# Design review of a minibinder against a Thorarchaeota NIPSNAP protein

The target was a NIPSNAP domain-containing protein from Candidatus Thorarchaeota, possibly a single domain of the full protein.

Target sequence: MAIYMLYRTKSKDEKSGELNELREEFEGIYKKYKVNIIGFWETADDPSEVYYISKYEDEADYKSTTDQLRSDERYAELTKKLEEVRLDFQAVKLTPLWIPE

The starting design, an 88-residue minibinder: SKERERLASRAKDQIYAYYAQSGEPTKEKLRIFAMKLAEMAPDPLEVLEIALEVAKEMLKESKNEKERKFLKLLIEVLKELIEEYKAQ

Computed backbone of the complex, before any changes:
């Protein structure tokens, strides 16, 4: 059963530029490991707050992908930088009720 | 209880997601995460105790050394926070 992870990340207002630069760097890594990113959005009037959704085929795919990312040295560097600017992190595991075609 | 089971499931999902999306967080960062997690319900102490139980079970089942290291530090932080709330 497909799993959708909805993530929220909030930085300090003055760090929104750094957050956006990190987002661009993470995109390259997600492409490298073929992580199915549905999208990245910023809150319409708050660039220090971003939401993103990743899709996994099932729980095993989610765990395997996590293991691959956590073994990547660049990913480790980027997550350390992210922790320096991030104030809040939240996540919700979602299962679909309806996804339009 | 059904509410306790819901809280445990949500705590597990958030703990694993934070592990997946974090570097090697300091104890200070883990405290912030845990305090935010405790906001899931009106009684923060109850949430922290559930999260501690969940983290211990996750550690028992984990074979990944990075995940185990993260969980050990989180368990330490959760124990400290629980004692702080009990002292209030």
């Amino acid at each position: 059963m497909a799993i959708y992870m909805l993530y929220r990340t909030k930085s300090k207002d003055e760090k929104s530029g750094e957050l956006n630069e990190l987002r661009e760097e993470f995109e390259g890594i997600y492409k490298k490991y073929k992580v199915n990113i549905i999208g990245f959005w910023e809150t319409a009037d708050d660039p220090s707050e971003v939401y993103y959704i990743s899709k996994y085929e099932d729980e095993a795919d989610y765990k395997s992908t996590t293991d691959q990312l956590r073994s990547d040295e660049r990913y480790a560097e980027l997550t350390k930088k992210l922790e320096e600017v991030r104030l809040d992190f939240q996540a919700v595991k979602l299962t679909p009720l309806w996804i339009p075609e | 209880s059904k509410e306790r089971e819901r809280l445990a499931s949500r705590a597990k999902d958030q703990i694993y997601a934070y592990y997946a999306q974090s570097g090697e967080p300091t104890k200070e960062k883990l405290r912030i995460f845990a305090m935010k997690l405790a906001e899931m319900a009106p009684d923060p102490l109850e949430v922290l105790e559930i999260a501690l139980e969940v983290a211990k079970e996750m550690l028992k089942e984990s074979k990944n050394e990075k995940e185990r290291k993260f969980l050990k530090l989180l368990i330490e932080v959760l124990k400290e926070l629980i004692e702080e709330y009990k002292a209030q």

The site on the target combined a helical side, including Y62, T66, R70, Y75 and E83, with strands bearing Y7, Y52, D88, F89, A91 and K93. The binder met it mainly through helix 1, with further contacts from helix 2, helix 4 and the loops. All structures and binding effects described here were predicted by computation rather than measured.

Round 1. For the binder carrying G23V and K66D, predicted association was favored over the starting design. In the loop after helix 1, glycine had only grazed the target, whereas valine rested against target R70 and A76. In helix 4, a hydrogen bond to the R70 backbone gave way to a salt bridge with that arginine. Either the added packing or the complementary charge could have helped, and both mutations were kept.

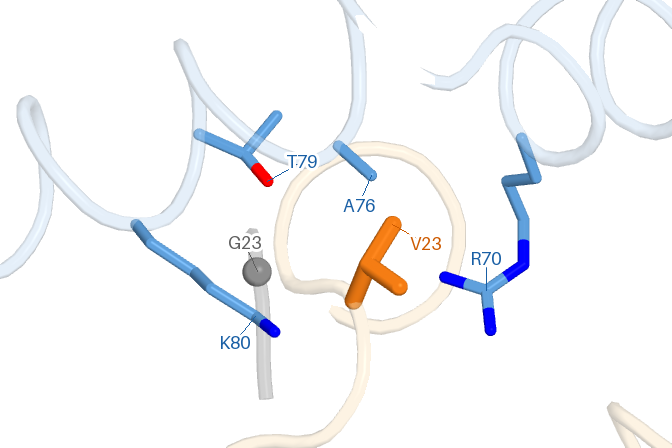
G23V is shown near target R70, A76, T79 and K80, with the old side chain gray, the new one orange and target residues blue. The close-ups each come from a single predicted structure, whose polar contacts are dashed; the text goes by what most predictions agree on, which may be fewer bonds.

Round 2. The Y19W and A20E variant's predicted engagement faded sharply relative to the best design so far. In helix 1, tryptophan lost the tyrosine's packing on target T66 and its side-chain hydrogen bond to R70. Glutamate formed hydrogen bonds to target Y7 and Y62, but these may not have repaid the cost of partly burying a charge. Neither mutation was kept.

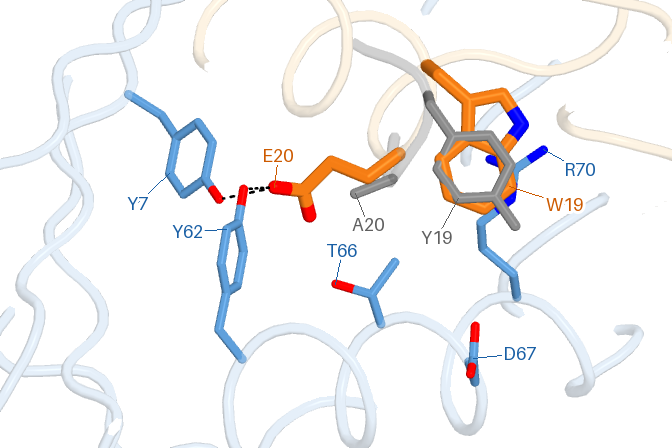
A20E and Y19W are shown with target Y7, Y62, T66 and R70.

Round 3. The takeaway for D13K, Y19F and N64D was that predicted binding deteriorated greatly, and the set was dropped. No reliable complex emerged, so only the old contacts offer clues. Binder D13 had paired with target K93, and binder N64 had hydrogen-bonded to target D67, so both replacements risked charge repulsion. Phenylalanine also removed a hydroxyl near target R70.

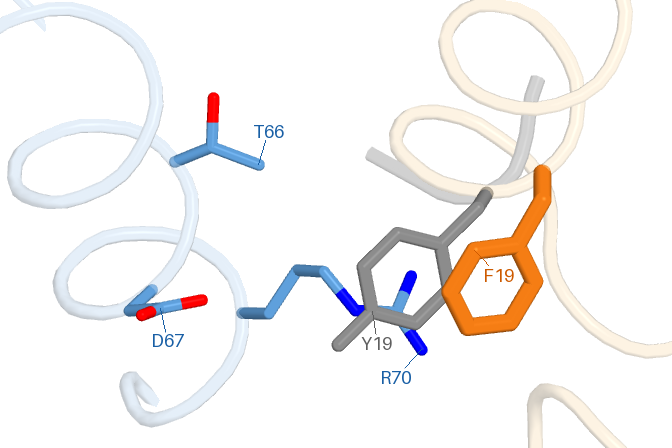
Y19F is shown with target T66, D67 and R70.

Round 4. With Q14N, Y16W and Q21G introduced into helix 1, binding was expected to weaken greatly. Asparagine gained a hydrogen bond to the target A91 backbone, and tryptophan kept the tyrosine's packing partners. Glycine bonded to target R86 through its backbone but gave up the glutamine's contacts with Y7 and Y52. An emptied pocket and a less stable helix were plausible costs, and the variant was discarded.

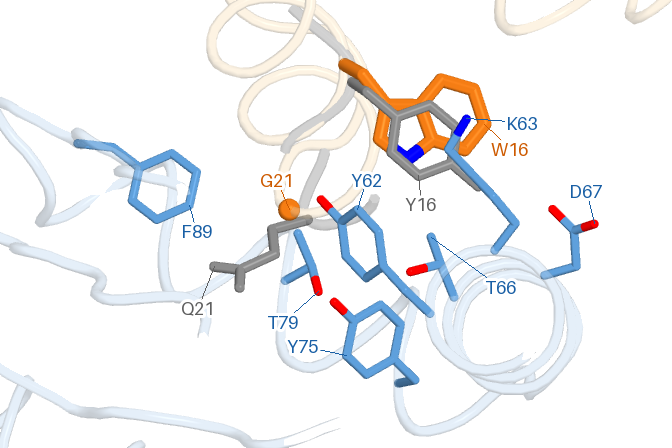
Q21G and Y16W are shown with target Y62, K63, T66, Y75 and F89.

Round 5. With Y18D and Y19K, the computed verdict was severe impairment, and both were rejected. The variant could not be placed on the target with confidence. Binder Y18 had lain against target E83 and F89, and binder Y19 against target T66 and R70. The mutations removed both rings and probably brought like charges toward E83 and R70.

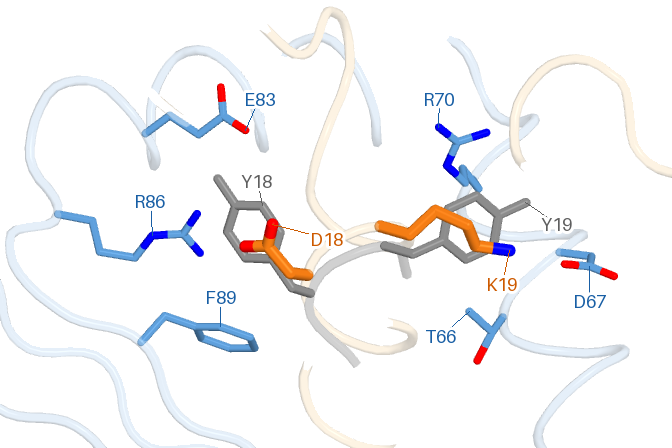
Y19K and Y18D are shown with target T66, R70, E83 and F89.

Round 6. The A17V and K36L variant performed far worse in prediction than the best design so far and was set aside. Binder position 17 shifted from target F89 to A91, while neighboring binder Y18 lost its hold on target E83 and F89, suggesting that the branched valine displaced helix 1. In helix 2, leucine forfeited the salt bridge to target D88.

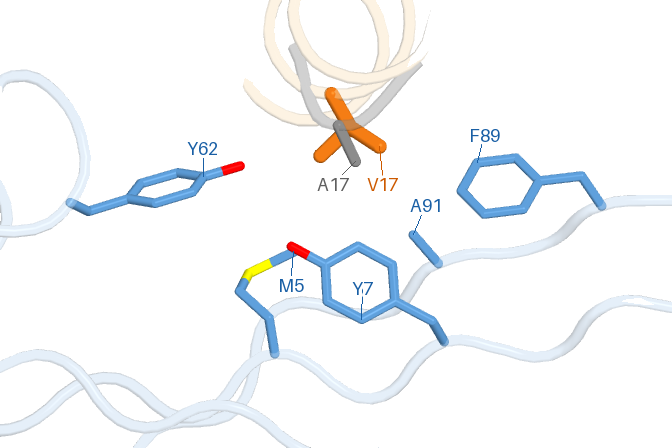
A17V is shown with target M5, Y7, F89 and A91.

Round 7. For the binder carrying A17V and Q21F, modelled association was strongly disfavored relative to the best design so far. Valine touched both target F89 and A91. Phenylalanine lay against target Y7 and F89 but could not supply the glutamine's hydrogen bond to Y52. Binder Y18 again lost its contacts, perhaps through crowding, and the pair was dropped.

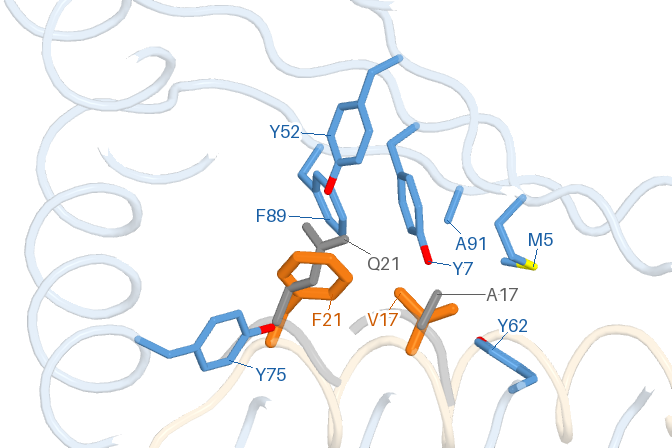
Q21F and A17V are shown with target Y7, Y52, F89 and A91.

Round 8. The Q14L and A17L variant's engagement was predicted to fade markedly, and it was not retained. Position 14 went from marginal contact to no steady contact, while binder L17 left target F89 for M5 and A91. Binder Y18 came away from target E83 and F89, consistent with limited room beneath helix 1.

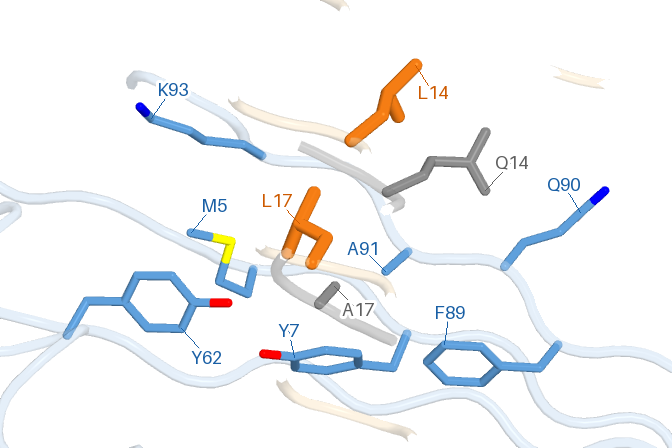
A17L and Q14L are shown with target M5, F89, Q90 and A91.

Round 9. The takeaway for Q14N and K36S was that predicted binding improved, and both were carried forward. Where glutamine had skimmed the strand, the shorter asparagine packed against target A91 and hydrogen-bonded to its backbone. Serine traded the salt bridge with target D88 for hydrogen bonds to D88 and Q90. Short polar side chains appeared to suit this strand, although neither mutation was tested alone.

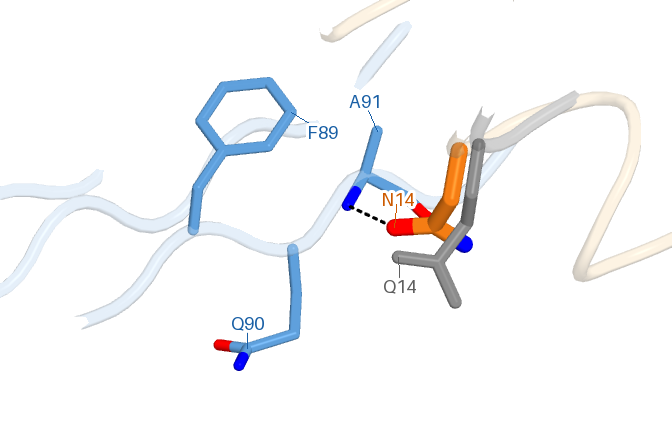
Q14N is shown with target F89, Q90 and A91.

Round 10. With I32L and D66E introduced, binding was expected to stay about the same. In helix 2, leucine lost only a glancing contact with target L87, and in helix 4 glutamate preserved the salt bridge to target R70. Charge seemed to matter more than length at binder position 66. The best design so far was unchanged.

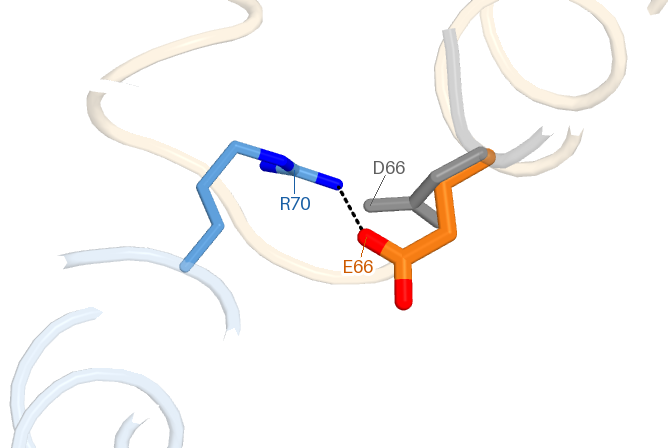
D66E is shown with target R70.

Round 11. With A20S, K29H and E39K, the computed verdict was improvement, and all were adopted. Serine kept the alanine's contacts with target T66 and Y75. Histidine stayed against target E83 but lost the lysine's salt bridge to E84. In helix 2, E39K turned a like-charge approach to target D88 into a salt bridge, and binder I32 settled onto target L87. The charge reversal was a plausible contributor, but it was not isolated.

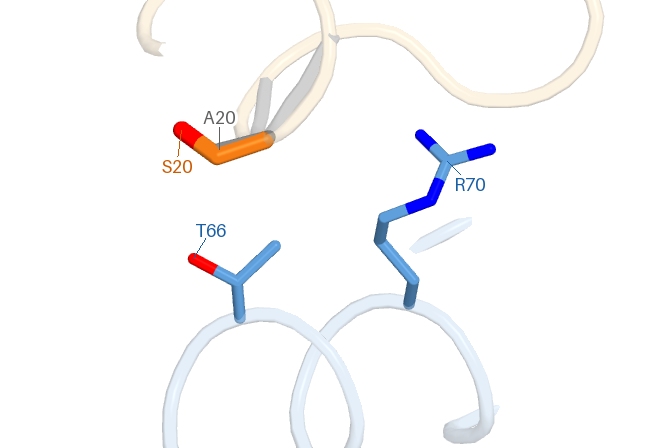
A20S is shown with target T66 and R70.

Round 12. The N14D, P25A and D66H variant performed worse in prediction than the best design so far and was discarded. Aspartate kept the bond to the target A91 backbone but moved its packing to Q90, and binder loop position 25 remained peripheral. Histidine lost the salt bridge to target R70. That loss, or binder Q21 no longer packing against target Y7 and Y52, may have contributed.

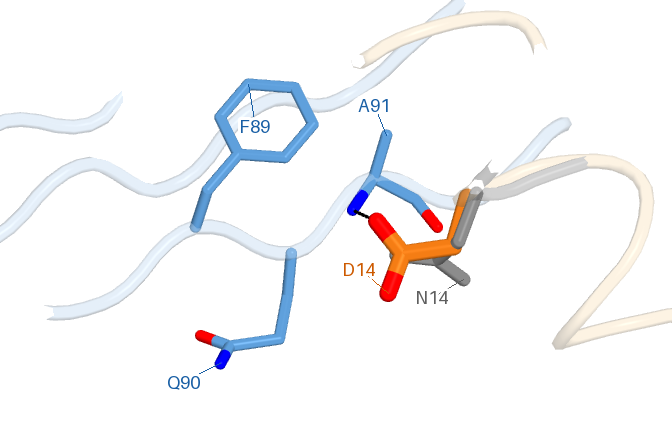
N14D is shown with target F89, Q90 and A91.

Round 13. For the binder carrying D13L and V23L, predicted association was disfavored relative to the best design so far. Binder L13 spread across target M5, A91, V92 and K93 but sacrificed the K93 salt bridge. Binder L23 lost the valine's contact with target Y75 and its backbone bond to T79. The added nonpolar surface apparently did not compensate, and neither mutation was kept.

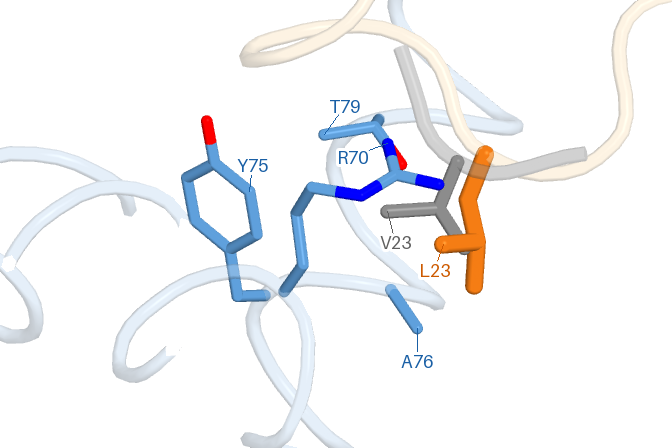
V23L is shown with target R70, Y75, A76 and T79.

Round 14. The Q21A, I32V and S36W variant's modelled engagement fell steeply, and it was rejected. Alanine still touched target Y7 and F89 but no longer reached Y52, and valine drew back from target L87. Tryptophan exchanged the serine's hydrogen bonds for packing on target Q90 and V92. Its bulk may explain why binder N14 lost its grip on target A91.

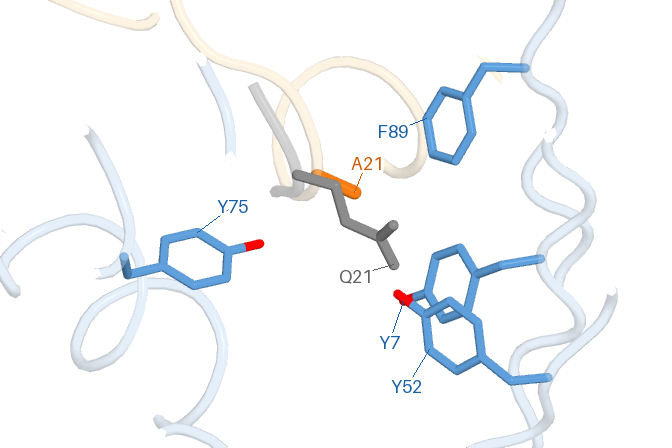
Q21A is shown with target Y7, Y52, Y75 and F89.

Round 15. The takeaway for A17D, Y18E and F33A was a large deterioration in predicted binding. Aspartate hydrogen-bonded to target Y7 and Y62 but placed a charge among aromatic rings. Glutamate replaced the tyrosine's broad packing with a salt bridge to target R86, close to the like charge of E83. In helix 2, alanine lost contact with target F89. Each change could have been costly, and none was kept.

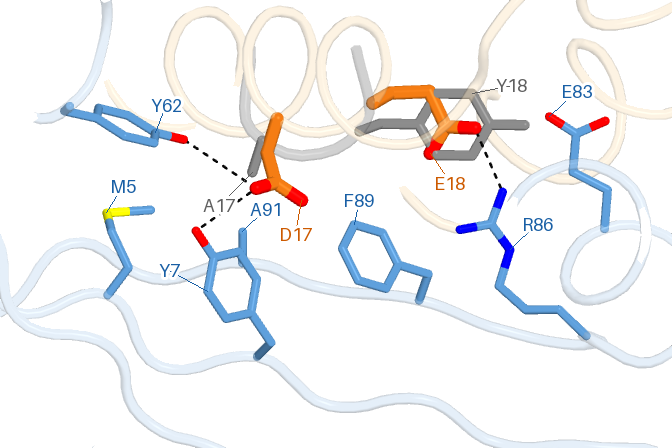
A17D and Y18E are shown with target Y7, Y62, E83, R86 and F89.

Round 16. With A17S and D66S introduced, binding was expected to weaken, and the pair was dropped. Binder S17 retained packing on target Y7 and F89 and added a hydrogen bond to Y62, though binder Q21 lost its packing on target Y52. Binder S66 reduced the salt bridge with target R70 to a hydrogen bond. The lost charge or a buried hydroxyl could account for the decline.

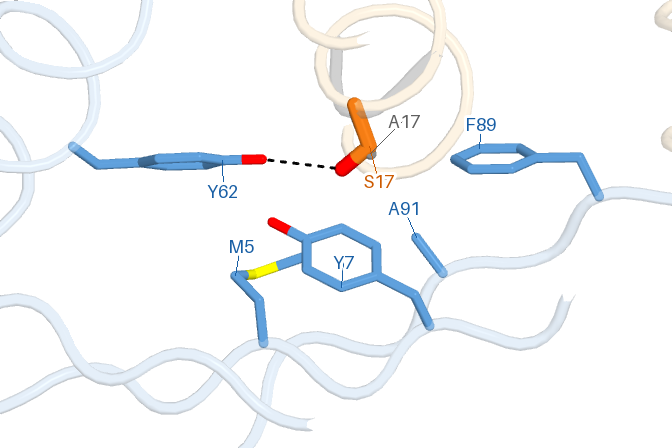
A17S is shown with target Y7, Y62 and F89.

Round 17. With A17L and Q21D, the computed verdict was severe impairment, and neither was retained. Leucine reached target M5, Y62 and A91 while leaving F89. Aspartate paired with target R86 and abandoned Y7 and Y52. Binder E24 and N64 also lost their links to target K80 and D67, so the new contacts may have come at the expense of overall fit.

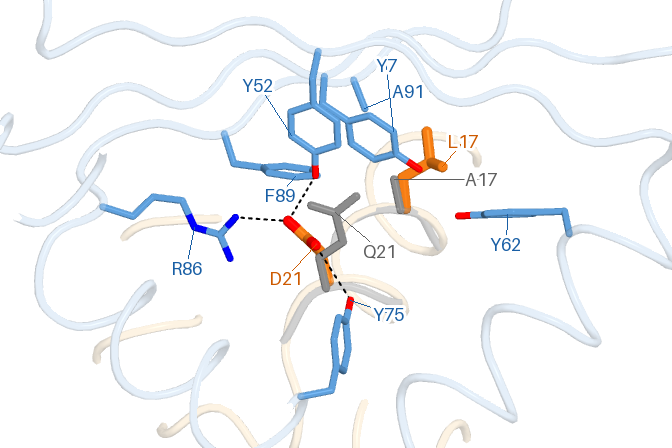
Q21D and A17L are shown with target Y7, Y52, Y62, R86 and F89.

Round 18. The Q21W and S36L variant performed far worse in prediction than the best design so far and was set aside. Tryptophan extended to target F26, Y30 and L82 but lacked the hydrogen bond to Y52. Leucine touched target D88 without the serine's hydrogen bonds. Binder I32, F33 and K39 lost their strand contacts, suggesting that the added bulk pushed helix 2 away.

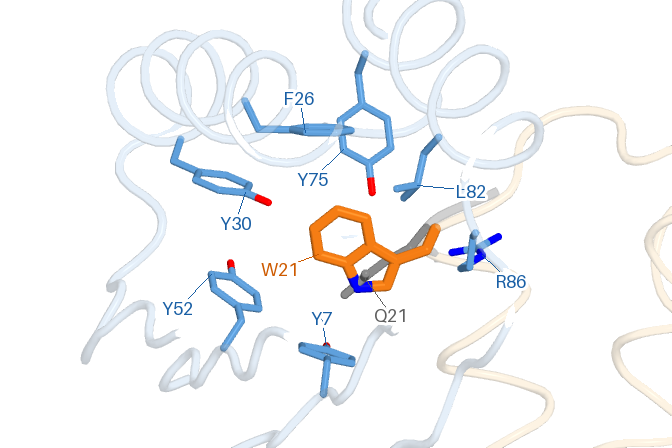
Q21W is shown with target Y7, F26, Y30, Y52 and L82.

The best design overall came from round 11 and carried Q14N, A20S, G23V, K29H, K36S, E39K and K66D. It was predicted to bind far better than the starting design, and its interface was modelled with confidence.

Final sequence: SKERERLASRAKDNIYAYYSQSVEPTKEHLRIFAMSLAKMAPDPLEVLEIALEVAKEMLKESKNEDERKFLKLLIEVLKELIEEYKAQ

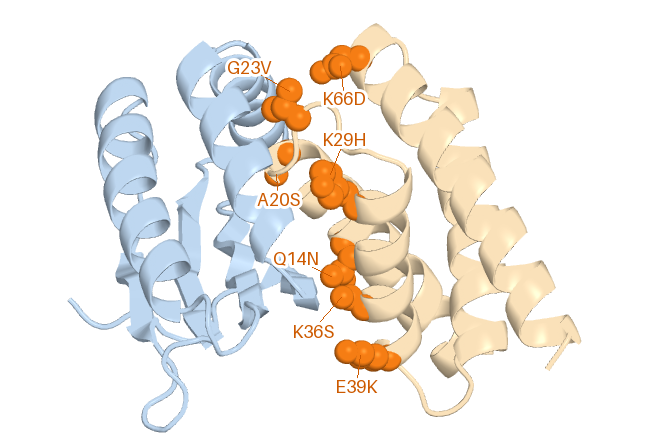
The whole final complex is shown with the target pale blue, the binder pale orange and side chains that differ from the start as orange spheres.

Because mutations were always combined, the preferences at single positions are inferences. The predictions favored an interface carried by binder helix 1, with Y16 and Y19 against the target helix around T66, and binder Y18 spanning target E83, R86 and F89. Between these rings they favored small residues: alanine at 17 and serine or alanine at 20. Glutamine suited position 21, apparently because it both packed among the target's aromatic rings and hydrogen-bonded to target Y52.

Around that core, the predictions favored complementary charges: binder D13 for target K93, binder K39 for target D88, and an acid at binder position 66 for target R70. They also favored the short polar binder residues N14 and S36 along the target strand, binder I32 and F33 against target L87 and F89, and valine at loop position 23.

The predictions disfavored designs that enlarged binder A17, replaced Y18, Y19 or Q21, put acids into the core, or placed a large nonpolar residue at position 36. Added contacts at one spot repeatedly came with losses elsewhere, and the favored designs used modest side chains that left both helices seated on the target.